The target is a MoaD family protein, one of a group of small sulfur carriers with a ubiquitin-like fold. Its site combines a largely hydrophobic helical stretch with a neighboring strand and nearby loops.

Target sequence: MIVKVKAFANLRKVFGGEMKVNLKEGAVLKDLLSPVFLPPKAAEAIIDNRSGNIKPSILILKNGRNIRFLGGLLAELEDGDEVSIFPPIGGG

The binder is a nanobody that starts as: EVQLVESGGGLVQPGRSLTLSCAASGFTVSDSATGWYRQAPGKQRELVAAISDVLELYADSVKGRFTISRDNAKNSIYLQMNSLRPEDTALYYCAATPLATLKAYWGQGTQVTVSS

Predicted starting complex, target first:
């Protein structure tokens, strides 16, 4: 299956814009966001190295819906899905 | 303790092949996302290839020439490099993310030099 990853704002510099990823059926969001599949600076920008989790200030949507409502990092992926990654907005 | 030890680098002529090996300990390769990165002098570290149970991907510059694979019995990751070019010259690193976390672990690297 093909899943598209799009980064926004200053994250575009470290993700290189849009990525298309070919995954096997049954893949979940965590499989897509593993640091070994990401440019090193992209992984550093979105992952908290201390906890091994996505940084709380990073917003991730699957097809326009916040992944917190879809199982978080265990959100199931389907062919044609679009994953959007947004940096923190403002001073927080 | 997680450790990754690369081997198989060396000096080769353009057009030849090399196989890099990465011996893993402290985690199970089959339960992890694993990959190869490289860094040429004065350049940023870049992804070469990565593999897990659900994903196998390659940098555009190596597609069709390089193949990543795993040997679960030996707990090892391999990179077969064919049709080598001078621009493939770099320090090659093995990397892993055990699927329990998003932490990345790195080896110390093996040098590949492609020159006449």
């Amino acid at each position: 299956m093909i899943v598209k990853v799009k980064a926004f704002a200053n994250l575009r510099k470290v993700f290189g814009g849009e990525m298309k990823v070919n995954l096997k059926e049954g893949a979940v969001l965590k499989d897509l966001l593993s640091p070994v599949f990401l440019p090193p600076k992209a992984a550093e920008a979105i992952i908290d190295n201390r906890s091994g989790n996505i940084k709380p200030s990073i917003l991730i949507l699957k097809n326009g819906r916040n992944i917190r409502f879809l199982g978080g990092l265990l959100a199931e992926l389907e062919d044609g899905d679009e994953v959007s990654i947004f940096p923190p907005i403002g001073g927080g | 303790e997680v450790q990754l030890v690369e081997s198989g680098g060396g000096l080769v002529q353009p057009g030849r092949s090399l196989t890099l090996s990465c011996a893993a300990s402290g985690f199970t390769v089959s339960d992890s996302a694993t990959g190869w990165y490289r860094q040429a002098p004065g350049k940023q570290r870049e992804l070469v290839a990565a593999i897990s149970d659900v994903l196998e991907l390659y940098a555009d510059s190596v597609k069709g020439r390089f193949t990543i694979s795993r040997d679960n019995a030996k707990n090892s990751i391999y990179l077969q490099m064919n049709s080598l070019r001078p621009e493939d010259t770099a320090l090659y690193y093995c990397a892993a993310t055990p699927l329990a976390t998003l932490k990345a672990y790195w080896g110390q690297g093996t040098q590949v030099t492609v020159s006449s």

All structures and outcomes here are computed predictions, plausible but untested by experiment. Numbering runs sequentially along each chain and follows no antibody scheme.

At the start, the binder's CDR1 and CDR2 loops gather around target Phe37, while CDR3 covers target Pro35. The binder's framework Tyr37 hydrogen-bonds to the backbone of target Pro35, Val36 and Leu38. Each trial is made on, and compared with, the best design so far, called the baseline.

Trial 1 is T34F/D53Y/T97K. Binder Thr97 rests on target Pro35, while Thr34 and Asp53 only graze target Val36 and Lys24, respectively. The set is predicted to be severely damaging and is dropped. No reliable binding arrangement emerges. The larger side chains may crowd the interface, but none can be singled out.

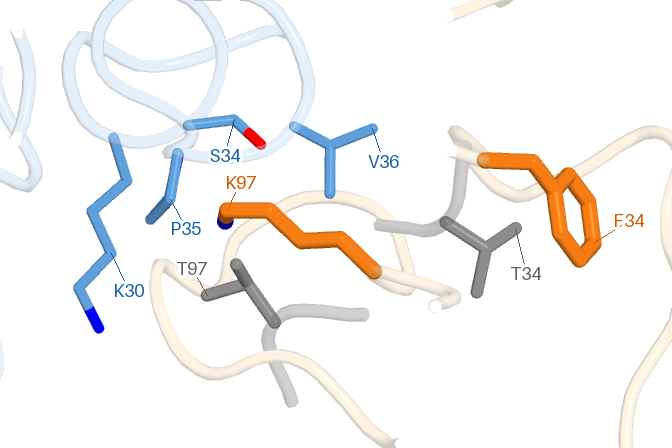
T97K and T34F beside target Lys30, Ser34, Pro35 and Val36, with old side chains gray, new ones orange and target residues blue. Dashes in these pictures mark polar contacts in a single prediction; the discussion ignores those that don't recur across predictions.

Trial 2, L102F, changes a CDR3 leucine that nestles among target Pro35, Ile47, Gly52, Ile54 and Leu73 and shares a backbone hydrogen bond with Gly52. The replacement is predicted to be tolerated, and the baseline stays. Phenylalanine adds target Lys30, Leu33 and Ser34 but loses Ile54 and the hydrogen bond, apparently an even trade.

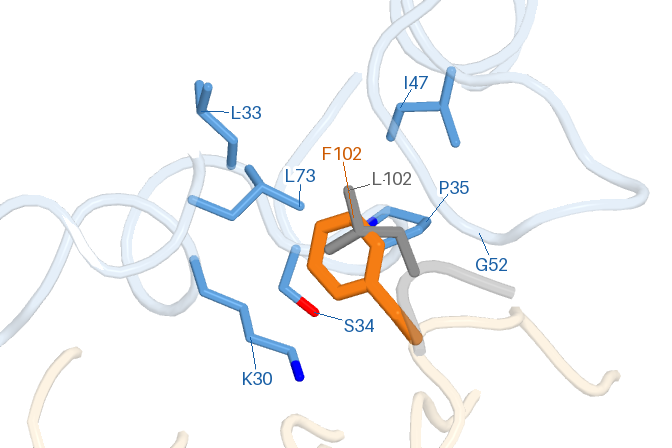
L102F among target Lys30, Pro35, Ile47, Gly52 and Leu73.

In trial 3, L57F replaces a CDR2 leucine lying against target Phe37. The predicted effect is neutral, so leucine remains. The new ring still meets Phe37, and binder Leu47 joins it, but binder Ala33, Ala50 and Ser52 lose contact. Packing seems to be redistributed without improving.

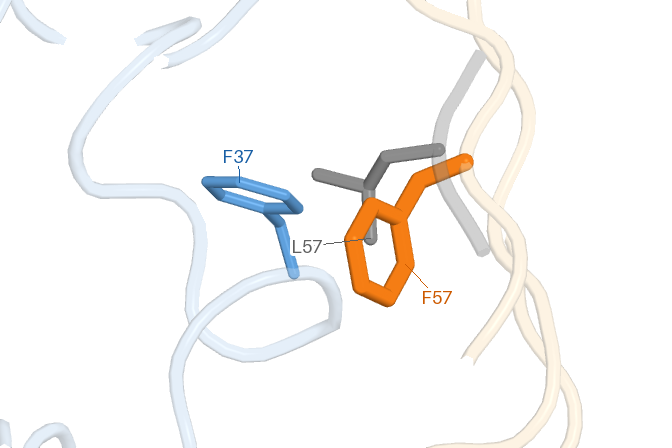
L57F next to target Phe37.

Trial 4 combines A33I/L55S/L102N. Binder Ala33 touches target Phe37, binder Leu55 spans target Val21, Leu23 and Phe37, and binder Leu102 fills the hydrophobic patch around target Ile47. This combination is predicted to be heavily damaging and is discarded. It has no dependable placement on the target, plausibly because two small polar side chains now face oily surfaces, although the bulkier isoleucine could also contribute.

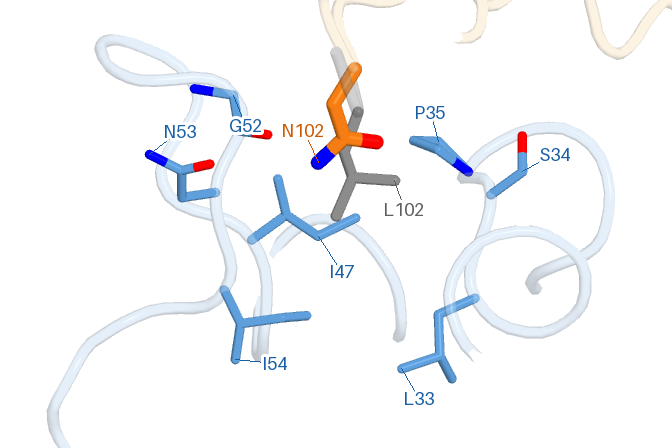
L102N, overlaid on the baseline pose, near target Pro35, Ile47, Gly52 and Ile54.

Trial 5, A104S, adds a hydroxyl to a CDR3 alanine that contacts target Pro35. It is predicted to be tolerated and is not adopted. A backbone hydrogen bond with target Asn49 takes the place of the proline contact, and the two probably offset each other.

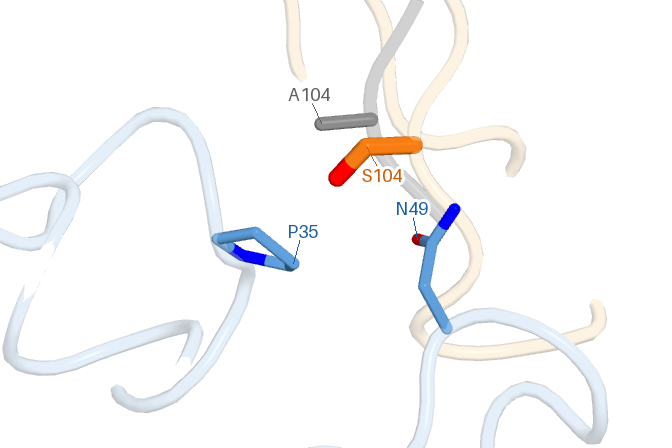
A104S with target Pro35 and Asn49.

Trial 6 makes T34G/T101Q/L102G. Binder Thr34 and Thr101 brush target Val36 and Gly52, respectively, while binder Leu102 sits in its hydrophobic patch. The prediction is strongly damaging, and the baseline holds. There is no trustworthy complex to inspect, but glycine removes side-chain packing and loosens the backbone, either of which could matter.

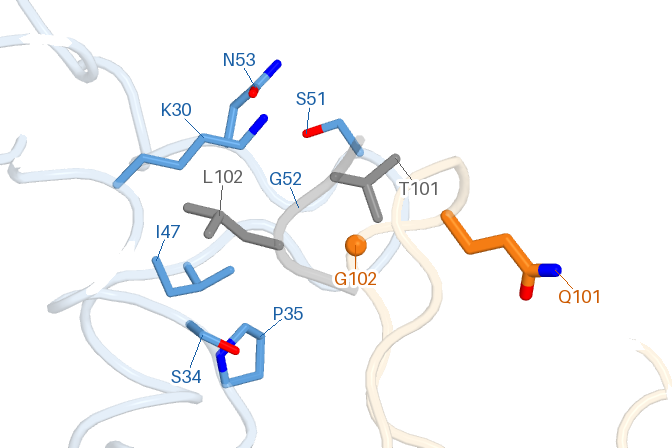
L102G and T101Q near target Pro35, Ile47, Ser51 and Gly52.

Trial 7 is V54I/L102D/A104F. In CDR2, Val54 lies against target Lys24, Ala27 and Asp31 and pairs its backbone with that of Lys24. In CDR3, Leu102 and Ala104 both touch target Pro35. Together the replacements are predicted to be very damaging, and none is kept. The binder cannot be placed reliably. Burying a charged aspartate in the hydrophobic patch is a likely cause, though it is not tested alone.

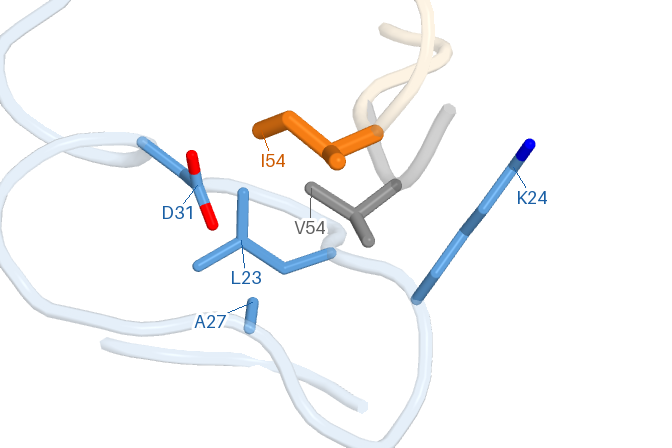
V54I beside target Leu23, Lys24, Ala27 and Asp31.

Trial 8, L55Y, alters the CDR2 leucine that bridges target Val21, Leu23 and Phe37. Tyrosine is predicted to be damaging and is set aside. It keeps Phe37 but exchanges the two strand residues for target Asp31, while binder Ala33, Ala50 and Ser52 come away from Phe37. The broad, rigid ring may fit poorly between strand and helix.

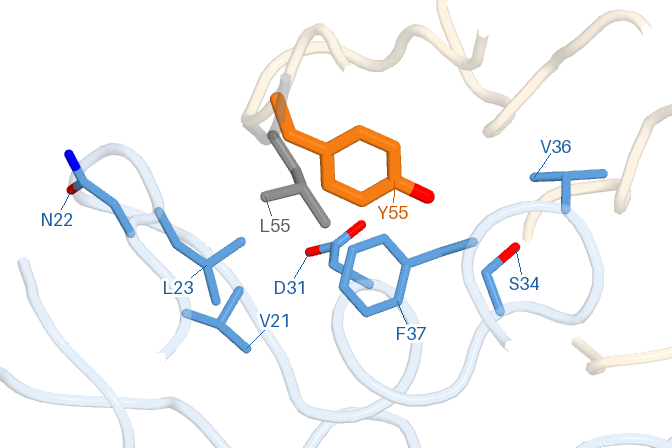
L55Y with target Val21, Leu23, Asp31 and Phe37.

Trial 9 brings L55N/L99Q/T101H. Besides that same leucine, it changes CDR3 Leu99, which has a backbone hydrogen bond to target Lys30, and CDR3 Thr101, which skims target Gly52. The trio is predicted to be tolerated, leaving the baseline unchanged. Binder Asn55 retains target Leu23 and Phe37 but loses Val21, Gln99 preserves the hydrogen bond, and His101 settles against Gly52. Small losses and gains may cancel.

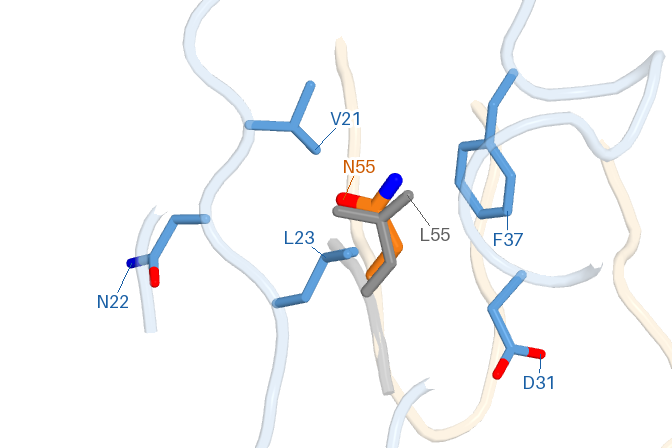
L55N near target Val21, Leu23, Asp31 and Phe37.

In trial 10, L102M changes the CDR3 leucine seated among target Pro35, Ile47 and Leu73. Methionine is predicted to be tolerated but is not carried forward. Its contacts shift to target Lys30 and Ser34, with Gly52 retained. Binder Lys103 gains a hydrogen bond to the backbone of target Arg50, while binder Ala104 leaves Pro35. The loop appears able to adjust around another sizeable nonpolar side chain.

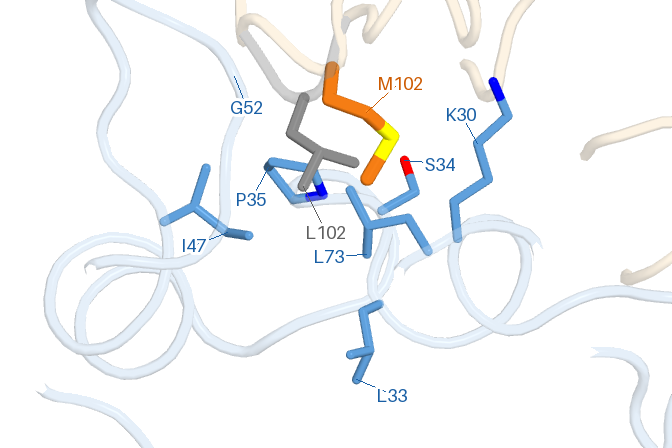
L102M among target Lys30, Ser34, Pro35, Ile47 and Gly52.

Trial 11, L55R, puts arginine where the CDR2 leucine meets target Val21, Leu23 and Phe37. This replacement is predicted to be advantageous and enters the baseline. Arginine preserves those contacts and adds hydrogen bonds to the backbone of target Asp31 and Leu32, while binder Leu102 picks up target Leu33. Its slender hydrocarbon stem probably does the leucine's job, leaving the guanidinium tip free to reach backbone carbonyls in the helix.

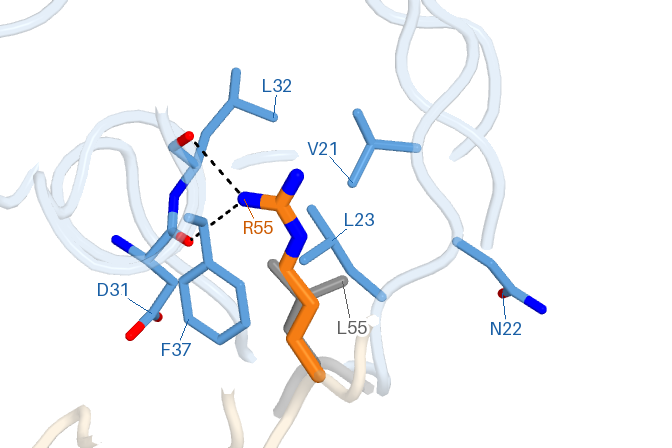
L55R with target Val21, Leu23, Asp31, Leu32 and Phe37.

Trial 12 is A33W/T34H/S52K. Binder Ser52 lies against target Phe37, binder Ala33 now only grazes target Ser34, Val36 and Phe37, and binder Thr34 just reaches Val36. The result is predicted to be severely damaging, so the baseline stands. No credible complex forms in the prediction, suggesting that this face of the binder lacks room for so much added bulk.

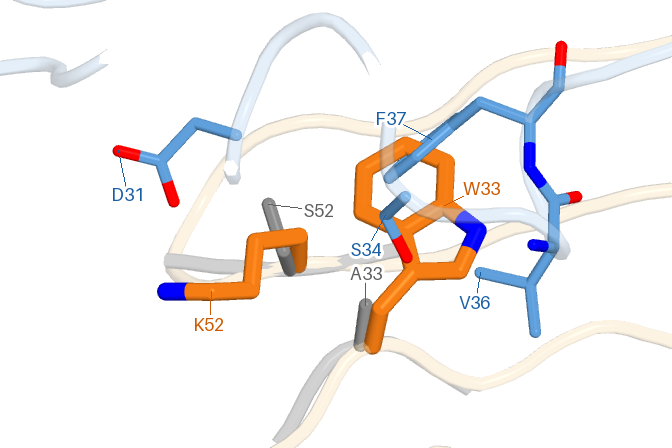
A33W and S52K, overlaid on the baseline pose, near target Asp31, Ser34, Val36 and Phe37.

Trial 13 combines I51M/L102F/A104S. CDR2 Ile51 hardly reaches target Phe37. Binder Leu102 occupies its patch and bonds to the backbone of target Gly52, while binder Ala104 touches target Pro35 and now has a backbone hydrogen bond to target Asn49. Predicted to be advantageous, all three join Arg55 in the baseline.

Met51 stays peripheral, and Ser104 keeps the Asn49 bond but leaves Pro35. Phe102 gains packing with target Ser34 and Gly52, giving up Leu33, Ile54 and its hydrogen bond. Nearby, binder Leu99 leans on target Lys30, and binder Lys103 touches target Arg50 and bonds to its backbone. Binder Arg55 loses its bond to target Asp31, and binder Thr101 leaves Gly52. L102F and A104S were each neutral on the starting design, so the benefit may reflect a joint resettling of CDR3, but no single replacement can be credited.

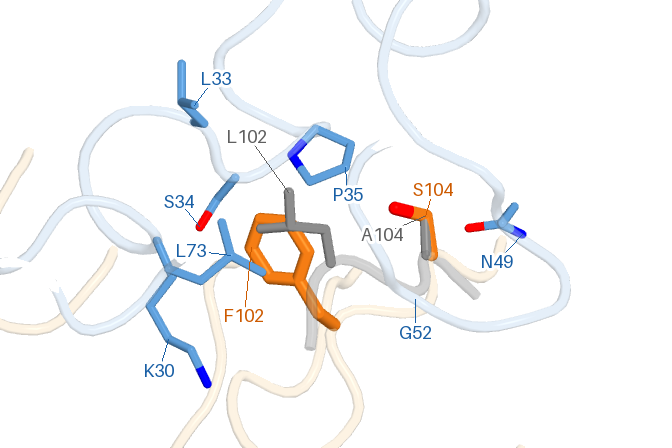
L102F and A104S with target Lys30, Ser34, Pro35, Asn49, Gly52 and Leu73.

Trial 14, R55L, restores leucine where the binder's arginine touches target Val21, Leu23 and Phe37 and bonds to the backbone of Leu32. The reversal is predicted to be damaging, so arginine stays. Leucine covers the same residues, and binder Arg45 gains target Pro40, but the hydrogen bond disappears. This supports the inference that arginine's polar tip supplies its advantage.

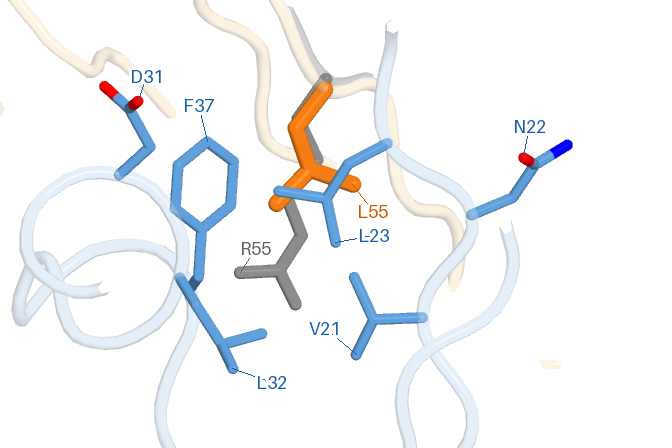
R55L beside target Val21, Leu23, Leu32 and Phe37.

Trial 15, D53A/R55L/E56S, changes that arginine along with its CDR2 neighbors Asp53 and Glu56, which lightly touch target Lys24 and Phe37, respectively. The set is predicted to be damaging and is dropped. Leu55 lacks both the Leu32 bond and the Leu23 contact, Ala53 remains marginal, and Ser56 has no lasting contact. Losing arginine could be enough to explain the result.

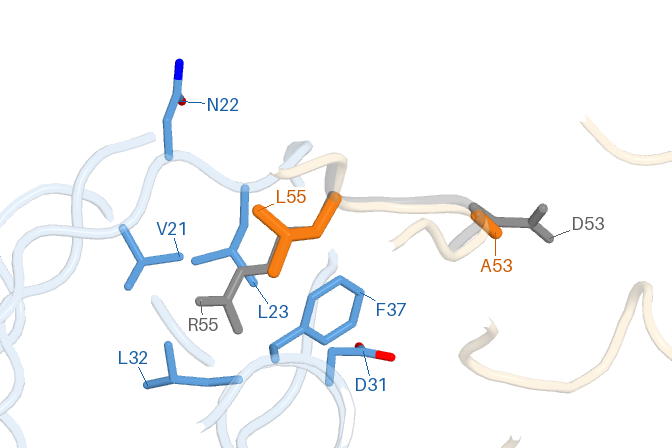
R55L and D53A with target Val21, Leu23, Leu32 and Phe37.

In trial 16, V54Y enlarges the CDR2 valine lying on target Lys24, Ala27 and Asp31. The prediction is that tyrosine is tolerated, and the baseline keeps valine. Those contacts and the backbone bond to Lys24 persist, the ring adds target Gly26, and binder Arg45 meets target Pro40. This edge of the site seems to offer room for bulk but little reward.

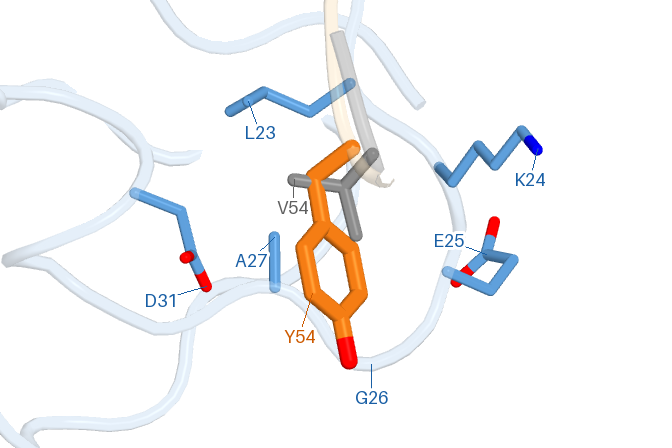
V54Y near target Lys24, Gly26, Ala27 and Asp31.

Trial 17, R55W, replaces the binder arginine that runs past target Val21, Leu23 and Phe37 to the Leu32 backbone. Tryptophan is predicted to be highly damaging and is rejected. No reliable pose remains to explain why, but as with tyrosine here, a wide ring probably cannot follow arginine's narrow path.

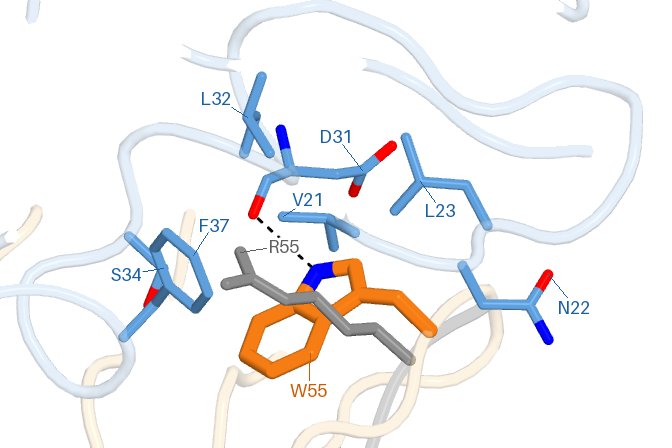
R55W with target Val21, Leu23, Asp31, Leu32 and Phe37.

Trial 18, P98L, changes a CDR3 proline that makes no persistent contact with the target. The replacement is predicted to be advantageous and is kept. Leucine makes no persistent contact either. However, binder Thr97 gains target Ser34, binder Arg45 gains target Pro40, and binder Arg55 recovers its bond to target Asp31, while binder Lys103 loses its packing against target Arg50. Releasing proline's backbone constraint may help the loop settle, though direct contacts do not explain the gain.

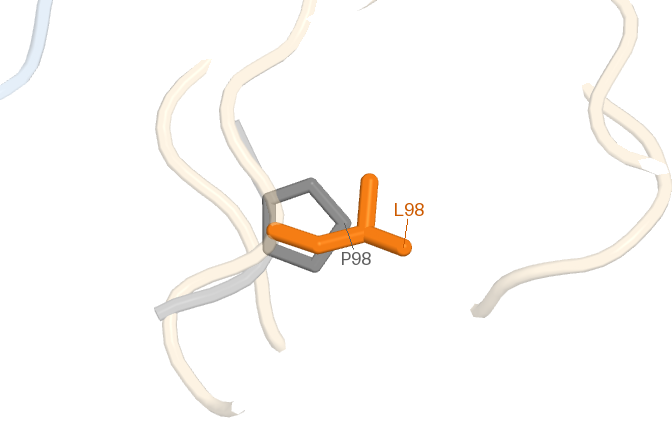
P98L, with no target residue close enough to be drawn.

The best design overall carries I51M/L55R/P98L/L102F/A104S and is predicted to be a large improvement on the start: EVQLVESGGGLVQPGRSLTLSCAASGFTVSDSATGWYRQAPGKQRELVAAMSDVRELYADSVKGRFTISRDNAKNSIYLQMNSLRPEDTALYYCAATLLATFKSYWGQGTQVTVSS

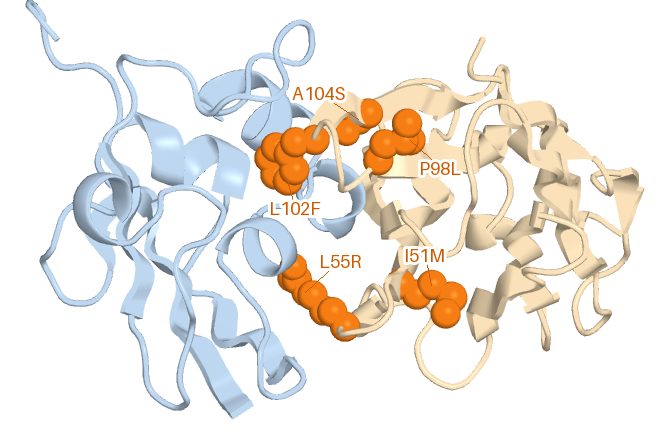
The final complex, with the target pale blue, the binder pale orange and side chains that differ from the start as orange spheres.

The predictions favor a binder that covers this target's hydrophobic surface while hydrogen-bonding to its exposed backbone. At binder position 55 they prefer arginine, which packs across target Val21, Leu23 and Phe37 and reaches the backbone of Asp31 and Leu32. At binder position 102 they favor a sizeable nonpolar side chain near target Pro35, Ile47 and Leu73, with leucine, methionine and phenylalanine all accepted. Leucine is preferred to proline at binder position 98, probably for an indirect reason.

The final interface also retains the hydrogen bonds from binder Tyr37, which is never varied, and backbone pairing at binder position 54, where valine or tyrosine serves. Small binder residues at 33, 50 and 52 cradle target Phe37. The predictions argue against tyrosine or tryptophan at binder position 55. With less certainty, because the evidence comes from combined replacements, they also disfavor asparagine, aspartate or glycine at binder position 102 and added bulk at binder positions 33, 34 and 52.